# Designing a minibinder against a Bacillota O-methyltransferase

The target is an O-methyltransferase from Bacillota.

Target sequence: MWEQLPERAVRYARAQLTYPLPLLREIEEQAKAQKVPIVPPEVAAFLCTLVRLVRPQQVLEIGCGAAFSTLWMAAALPPGARLYGLDRDYNRSLMSNANIRLAGRQDKITIEQKDATSEDGKAAIRARAPYDFIFIDCEKRVYPELWGLCSELTRPGGIIVADNVLFRGLVGEGAAAGRNSRGVAALQEFLDLARNDVRYTSQIIPLGDGLLVAIKEDTHG

Starting design, a 63-residue minibinder: SASFIDFDLYPDEDDAFEEVEEKVAWMLDESGSPEMEALYDNAEEYSARELAEKFEEIFDSLN

Backbone model:
């Protein structure tokens, strides 16, 4: 059985991270004070690395929070690239837009208060398709529906990344947990959809609370 | 009251519960608090509102 790294090793690795903006440290403090979850910095840095590798021109983010992951990814965007984000929560959308403005990144980043599964949200997402890079980090119960939407809108060679897919391990218990069983079942369905989608090569990275990384294959192979 | 979640914006109980549970998990990861861990492990005993109240009590004691 693979064991967790010692805390000292995790602390050492985290201490090696270079934050692309000083504002991101302030956003960590703001998010804690406002009780808005953000990804661990090693997850944000990994997203930034994926952006550098993919060099996307069109990025979609579903679930923006305080714009912590948003601004980490934006720091690695190539010239001319755009990031479109949605968050259904009013307070999170206000916080994320304020932080985008403070960072001076309104030229590349648009964040709207929309539910990505609503008719309006889907229309906004489709209007900006196709995407080279999609990051899903919202309520888990809608992940299967978002696979259906996002998998069709991703360009060949593009990538879908989804956060929190392990749900602190509950997805591995064989049967849905009694509490929040729709959320666990939704994540299991989502992971099955991705694994069984012949257009994609995917895996689960055990970083943070688990990241799905799914790459849409070129059909010319 | 001073709830960190606006339940009028989350009228579906399971939806509200997921929002609160995510915050509990996040604060557990941040703090390592035994009280937050116990809350997370027993979250199914509570409605979304009750879970939010318990979270606030523990959060205030930590911060």
């Amino acid at each position: 059985m693979w064991e967790q790294l010692p805390e000292r090793a995790v602390r050492y690795a985290r201490a090696q991270l270079t934050y692309p903006l000083p504002l991101l440290r302030e956003i960590e403090e703001q998010a804690k004070a406002q009780k808005v979850p953000i990804v661990p910095p090693e997850v944000a840095a990994f997203l930034c690395t994926l952006v550098r590798l993919v060099r996307p021109q069109q990025v979609l983010e579903i679930g923006c929070g305080a714009a912590f992951s948003t601004l980490w990814m934006a720091a690695a965007l190539p010239p001319g690239a755009r990031l479109y984000g949605l968050d259904r929560d009013y307070n999170r959308s206000l916080m994320s837009n304020a932080n985008i403005r403070l960072a001076g990144r309104q030229d590349k980043i648009t964040i709207e208060q929309k539910d990505a599964t609503s008719e309006d949200g889907k229309a906004a997402i489709r209007a900006r398709a196709p995407y080279d890079f999609i990051f899903i980090d919202c309520e888990k119960r809608v992940y299967p529906e978002l696979w259906g939407l996002c998998s069709e809108l991703t360009r060949p060679g593009g990538i879908i990344v989804a956060d929190n897919v392990l749900f602190r391990g509950l997805v591995g218990e064989g049967a849905a947990a009694g509490r929040n069983s729709r959320g666990v079942a939704a994540l299991q369905e989502f992971l099955d959809l991705a694994r069984n989608d012949v257009r994609y090569t995917s895996q689960i990275i055990p970083l943070g609370d688990g990241l799905l990384v799914a790459i849409k294959e070129d059909t010319h192979g | 009251s001073a709830s960190f979640i606006d339940f009028d914006l989350y009228p579906d109980e399971d939806d509200a519960f997921e929002e609160v549970e995510e915050k509990v998990a996040w604060m557990l990861d941040e703090s390592g608090s035994p009280e937050m861990e116990a809350l997370y492990d027993n979250a199914e005993e509570y409605s979304a509102r009750e879970l939010a109240e318990k979270f606030e009590e523990i959060f205030d004691s930590l911060n």

The structures here are computed, and each effect comes from comparing how a structure prediction model rated the interfaces; nothing was measured.

## Helix 1 and its neighbours

The first candidate carried D15E/F59H. It is predicted to bind far worse than the starting design, which stayed the current lead. In that lead, the binder's D15, on helix 1, formed salt bridges with the target's R88 and R141, and F59, on helix 3, packed against the target's K35. The model settled on no reliable placement for either new side chain. D15E keeps the negative charge, so lost charge cannot be the reason, and the contacts do not supply another.

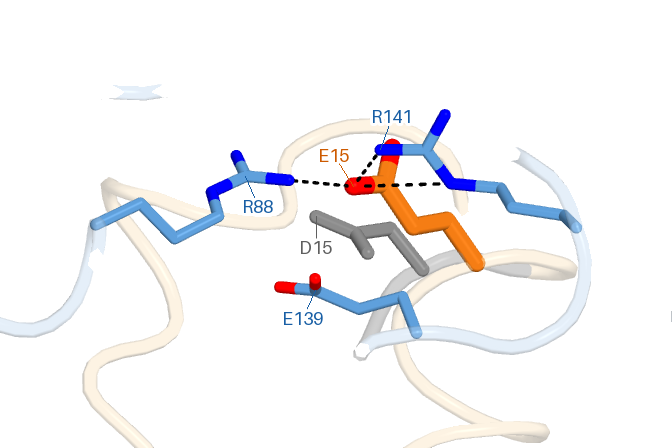
Close-up of D15E near target residues R88, E139 and R141, with the old side chain in gray, the new one in orange and the target in blue. Only one of the repeated predictions is pictured each time, with dashes for its possible hydrogen bonds; the discussion ignores those that don't recur across predictions.

The next candidate, again built on the starting design, combined K23Y/L28Y/D29G/S31E, all on helix 1. The predicted effect is negative, and the lead did not change. Y23 kept packing on target P37, added K35 and hydrogen-bonded to R92. E31 gained a salt bridge with target K32. Against that, L28 and D29 had both engaged target R168, and their replacements held no steady contact. Losing the negative charge of D29 opposite R168 probably cost something, though the four edits cannot be separated.

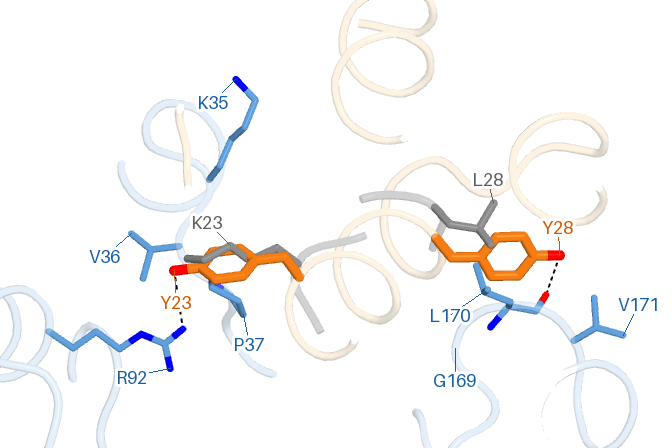
Close-up of K23Y and L28Y, with target residues K35, V36, P37, R92, G169, L170 and V171.

S1M/E21F/W26Y came next, and this candidate is expected to hurt binding; the starting design remained the lead. S1 had no steady contact with the target. E21 hydrogen-bonded to target N180, while W26 packed across K32, K35, V36 and P37. None of the three replacements was placed with confidence. One plausible factor is that phenylalanine has no polar group to replace E21's hydrogen bond.

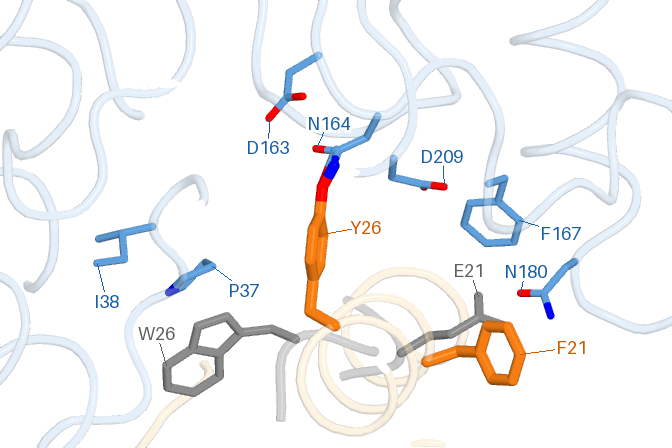
Close-up of W26Y and E21F, with target residues P37, I38, D163, N164, F167, N180 and D209.

## Around K35, P37 and R92

E22H/K23Y/F59H, tried on the same starting design, is predicted to improve binding and became the current lead. H22 still packed on target P37, but without E22's negative charge close to target D137. Y23 also packed on P37 and hydrogen-bonded to R92, where K23 had set a positive charge near another. H59 kept its packing on K35 and added a side-chain hydrogen bond to the backbone of K32. Elsewhere, the binder's L9 gained a backbone hydrogen bond to R88, while D14 and D15 each lost a salt bridge. Relief of like-charge repulsion at positions 22 and 23 may explain part of the gain.

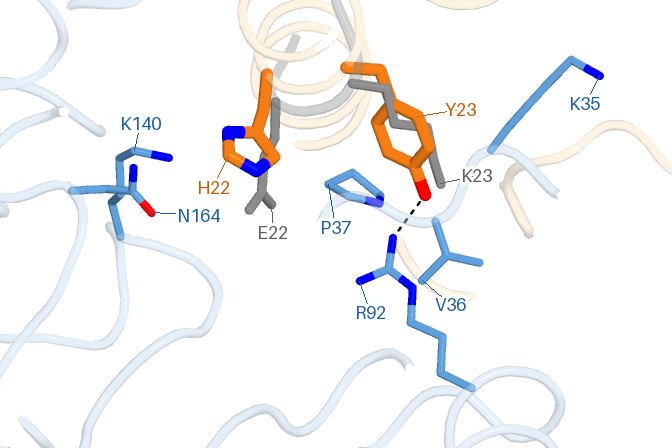
Close-up of K23Y and E22H, with target residues K35, V36, P37, R92, K140 and N164.

On this new lead, D12K/H59D/N63E was tried. It is predicted to bind far worse, so it was dropped. D12, in the loop before helix 1, had a salt bridge with target R182, and H59 had the K32 and K35 contacts just described; N63 touched nothing steadily. No new side chain was placed reliably. D12K would bring a positive charge towards an arginine, a likely source of repulsion.

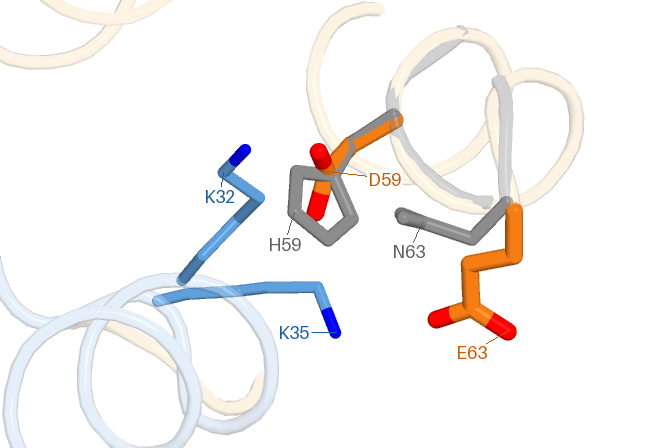
Close-up of H59D and N63E laid onto the earlier design's pose, with target residues K32 and K35.

## The acidic stretch facing the arginines

The following candidate carried D6N/D15I/F17D/Y46F. It is predicted to impair binding severely, and the lead was kept. D15 now packed on target R141 and formed salt bridges with R141 and R182. F17 packed on R179, Y46 hydrogen-bonded to R179 through its own backbone, and D6 made only marginal contact with D89. All four replacements lacked a trustworthy position. Isoleucine cannot pair with the arginines, which is a likely contributor, although D15E had also done badly with its charge intact.

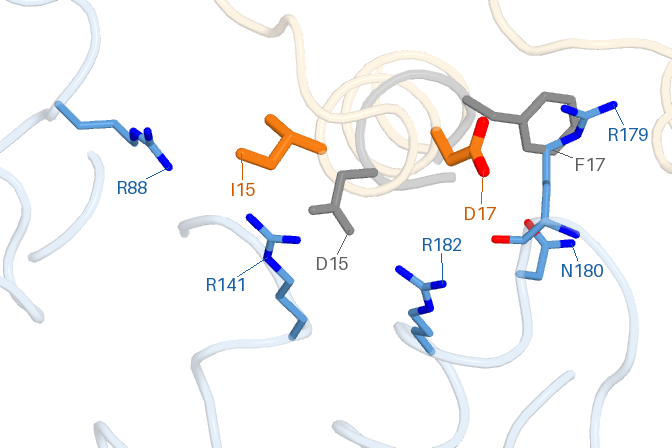
Close-up of D15I and F17D, with target residues R88, R141, R179, N180 and R182.

With D12S/E18K/E44D, binding is again expected to be much worse, and the lead held. D12 lost its role opposite target R182. E18 had packed on F167 and hydrogen-bonded to the backbone of G183, while E44, on helix 2, packed on R179 and hydrogen-bonded to its backbone. The model was unsure of all three new side chains. E18K swaps a negative charge for a positive one near K140 and R141, which may well be unfavorable.

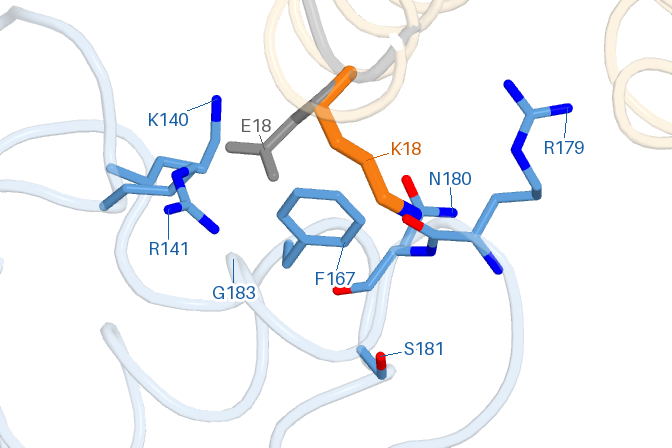
Close-up of E18K laid onto the earlier design's pose, with target residues K140, R141, F167, R179, N180, S181 and G183.

D14N/D15N/D60Y followed, and the predicted effect is strongly negative; the lead was unchanged. D14 had a salt bridge with target R179, D15 had its pair with R141 and R182, and D60, on helix 3, had one with K35. The replacements had no dependable placement. Asparagine is close to aspartate in size but neutral, so lost charge pairing is a reasonable inference, with D60Y possibly adding to the damage.

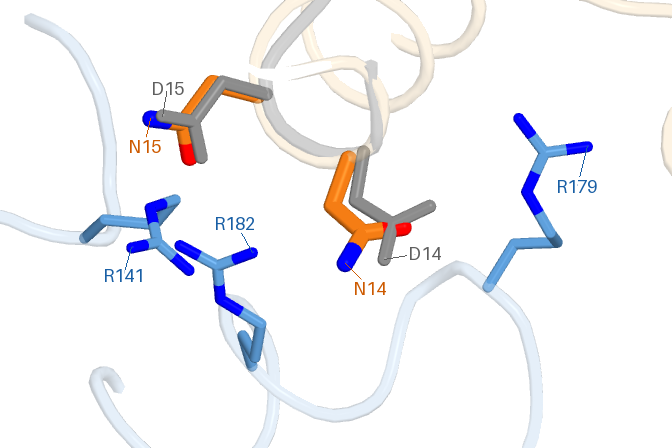
Close-up of D15N and D14N laid onto the earlier design's pose, with target residues R141, R179 and R182.

## Around N180 and R168

E21H/Y40L is predicted to bind better than the lead and replaced it. E21's hydrogen bond to target N180 gave way to packing by H21 on the same residue. L40, on helix 2, kept Y40's packing on R168 but not its hydrogen bond. W26 also gained a side-chain hydrogen bond to the backbone of I38. That extra bond may help, but the contacts account for the improvement only in part.

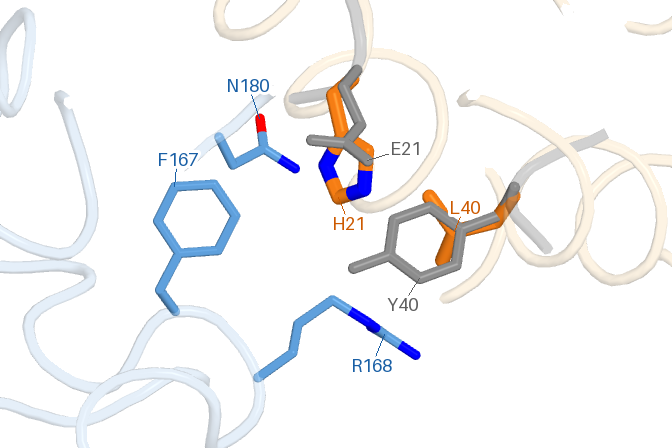
Close-up of E21H and Y40L, with target residues F167, R168 and N180.

Built on that lead, F4Q/A25F/L40Q/Y46F is predicted to bind far worse, and it was not carried forward. Q4 left target K35 for Q34 and V36. F25 kept A25's packing on R168 and added F167, but Q40 lost R168 altogether. F46 had only slight contact with R179, without the backbone hydrogen bond. Swapping nonpolar side chains for polar glutamines at 4 and 40 probably weakened the packing there, though A25F and Y46F may share the blame.

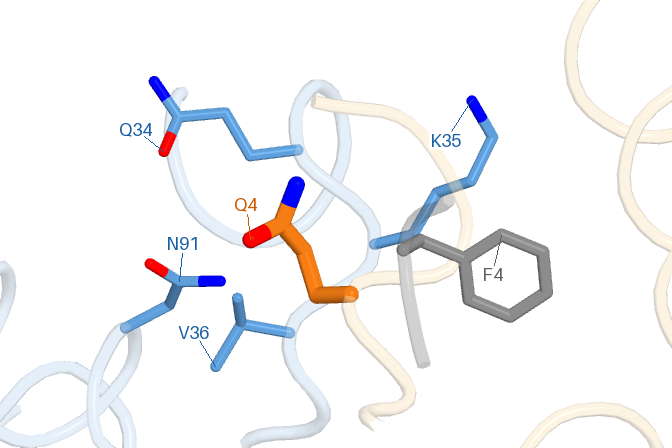
Close-up of F4Q, with target residues Q34, K35, V36 and N91.

## Loop ends and the start of helix 1

A2P/D6N/E13D/D41N was the next candidate, and it is expected to help: it became the current lead. D13 preserved E13's salt bridge with target R179 on a shorter side chain. N6 stayed at the margin of D89, as D6 had. Positions 2 and 41 had no steady target contact before or after. With the listed contacts essentially unchanged, they do not explain the gain, and no single edit can claim it.

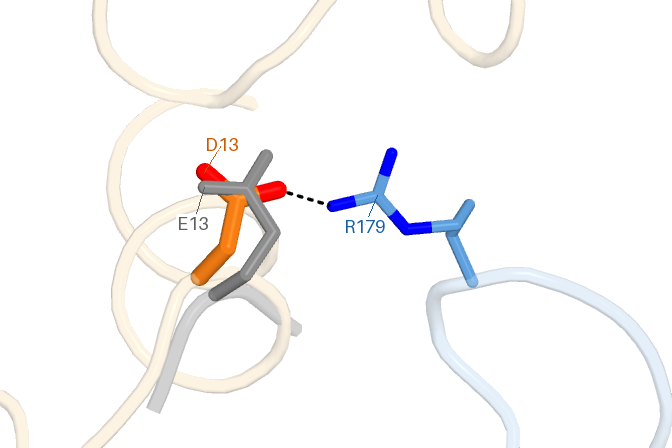
Close-up of E13D beside target residue R179.

## Helix 2 against R168 and R179

L40R/E44D, on the new lead, is predicted to impair binding, so the lead stood. R40 lost L40's packing on target R168. D44 still packed on R179 but gave up G178 and the side-chain hydrogen bond to the R179 backbone. H21 also lost its contacts with N180, and W26 its hydrogen bond to I38. An arginine facing R168 invites charge repulsion, a likely part of the loss.

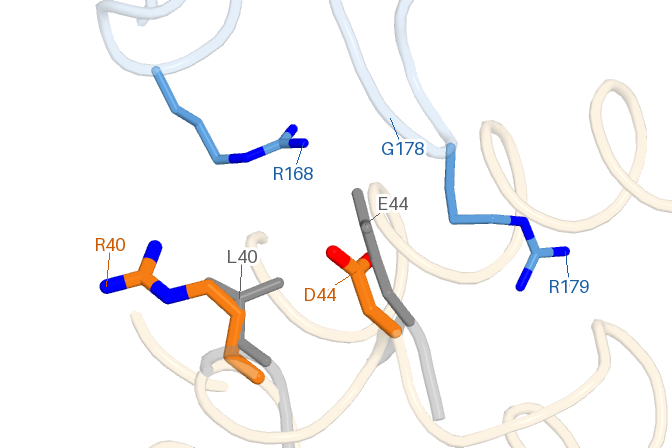
Close-up of E44D and L40R, with target residues R168, G178 and R179.

## The tryptophan site and the first loop

For L9S/Y10F/P11E/W26Y, binding is predicted to be far worse, and the lead was retained. L9 had packed on target D89 and hydrogen-bonded to R88 through its backbone. Y10 only grazed R88, and P11 had no steady contact. W26 covered K32, K35, V36 and P37 and bonded to the I38 backbone. The new side chains could not be placed reliably. Tyrosine is smaller than tryptophan and may fill this broad site less well, which also fits the earlier W26Y candidate.

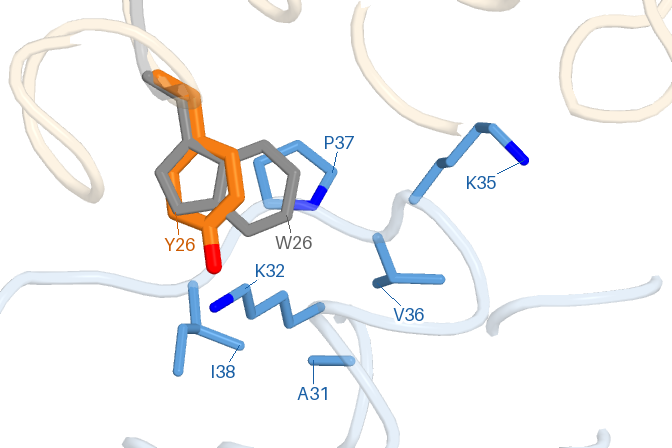
Close-up of W26Y, with target residues A31, K32, K35, V36, P37 and I38.

F4L/D14N/E44T was then tried on the same lead. It is predicted to bind much worse and was set aside. L4 still packed on target K35. N14 exchanged D14's salt bridge with R179 for a hydrogen bond, and T44 packed on R179 but lost G178 and the backbone hydrogen bond. Salt bridges from D15 to R141 and from D60 to K35 also disappeared. Less negative charge facing the arginines is the likeliest common thread.

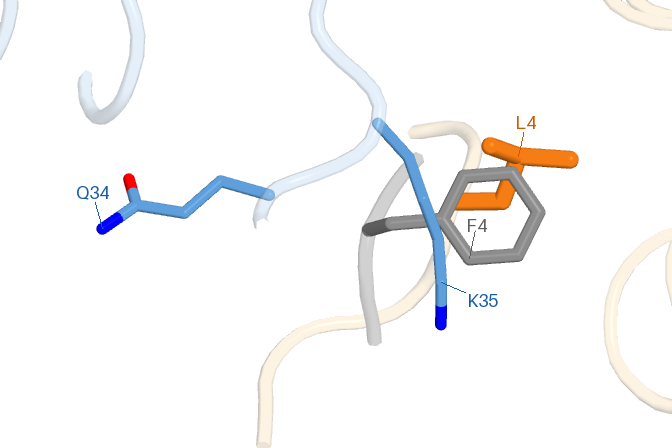
Close-up of F4L, with target residues Q34 and K35.

## Helix 1 revisited

E18Y/Y23H/D29M is predicted to bind worse than the lead, which again stayed in place. Y18 packed on target K140, F167, N180 and G183, where E18 had made only glancing contact. H23 kept P37 and R92 and hydrogen-bonded to the K35 backbone, but no longer packed on K35. M29 lost the salt bridge with R168, and H21 exchanged its hydrogen bond to N180 for packing on F167. Methionine's lack of charge opposite R168 may outweigh the new contacts.

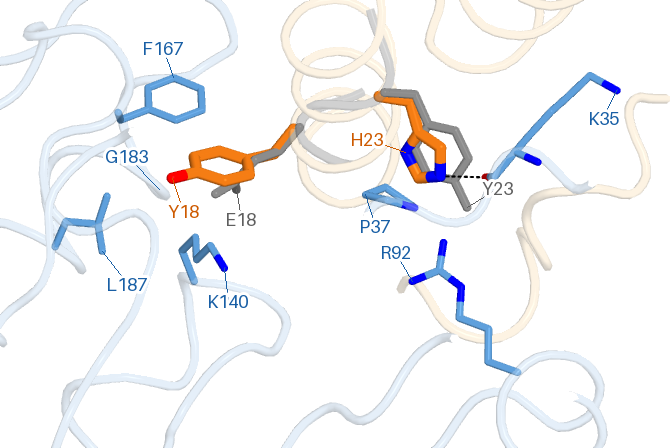
Close-up of E18Y and Y23H, with target residues K35, P37, R92, K140, F167, G183 and L187.

Finally, F17L/E18S/E19S is also expected to hurt binding, and the lead survived. L17 still packed on target R179 but not on N180. S18 gained a hydrogen bond to N180, while S19 lost E19's salt bridge with R92. H21 and W26 each lost a hydrogen bond, to N180 and to the I38 backbone. Removing E19's charge beside R92 is a probable cost, shared with the other two edits.

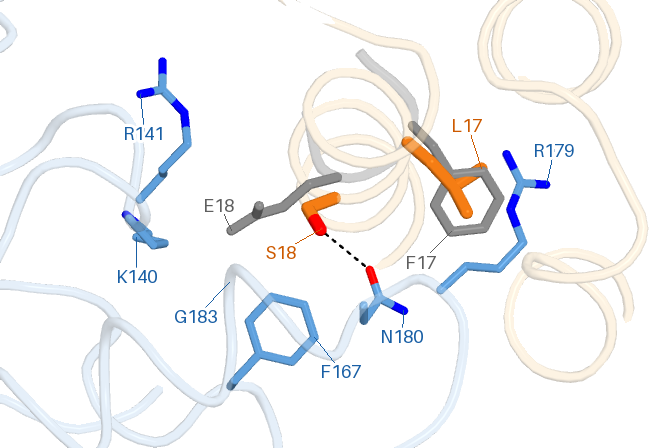
Close-up of E18S and F17L, with target residues K140, R141, F167, R179, N180 and G183.

## The best design

The overall best is the A2P/D6N/E13D/D41N candidate, which also carries E22H/K23Y/F59H and E21H/Y40L. It is predicted to bind far better than the starting design.

Best design: SPSFINFDLYPDDDDAFEEVHHYVAWMLDESGSPEMEALLNNAEEYSARELAEKFEEIHDSLN

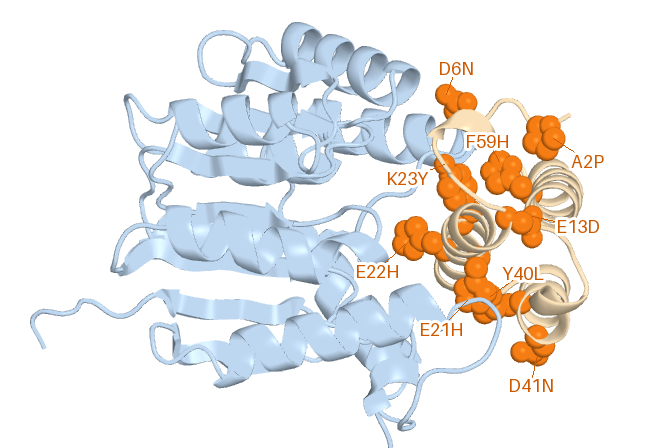
The whole final complex, with the target in pale blue, the binder in pale orange and the side chains that differ from the start as orange spheres.

## What this target wants from a binder

The predictions favor negative charge against the target's arginines. D12, D14 and D15 pair with R179, R141 and R182, and every candidate that changed one of them was predicted to do far worse. Even D15E failed, so charge alone may not suffice. D13, E19 and D29 add pairs with R179, R92 and R168.

Around K32 to I38, they favor a large aromatic: W26Y was in a losing candidate both times. Y23 and H59 suit P37, R92 and K35 in the lead, though each also appeared in a losing combination. F4 is best kept aromatic, as neither glutamine nor leucine came through.

Next to R168, leucine at 40 looks better than glutamine or arginine. E44 is worth keeping, since both aspartate and threonine lost ground. At 21, histidine beside N180 was favored and phenylalanine was not.

What to avoid is positive charge facing the arginines, and neutral replacements for the acids that pair with them. Because the edits always came in groups, these are leanings for each position, not isolated effects.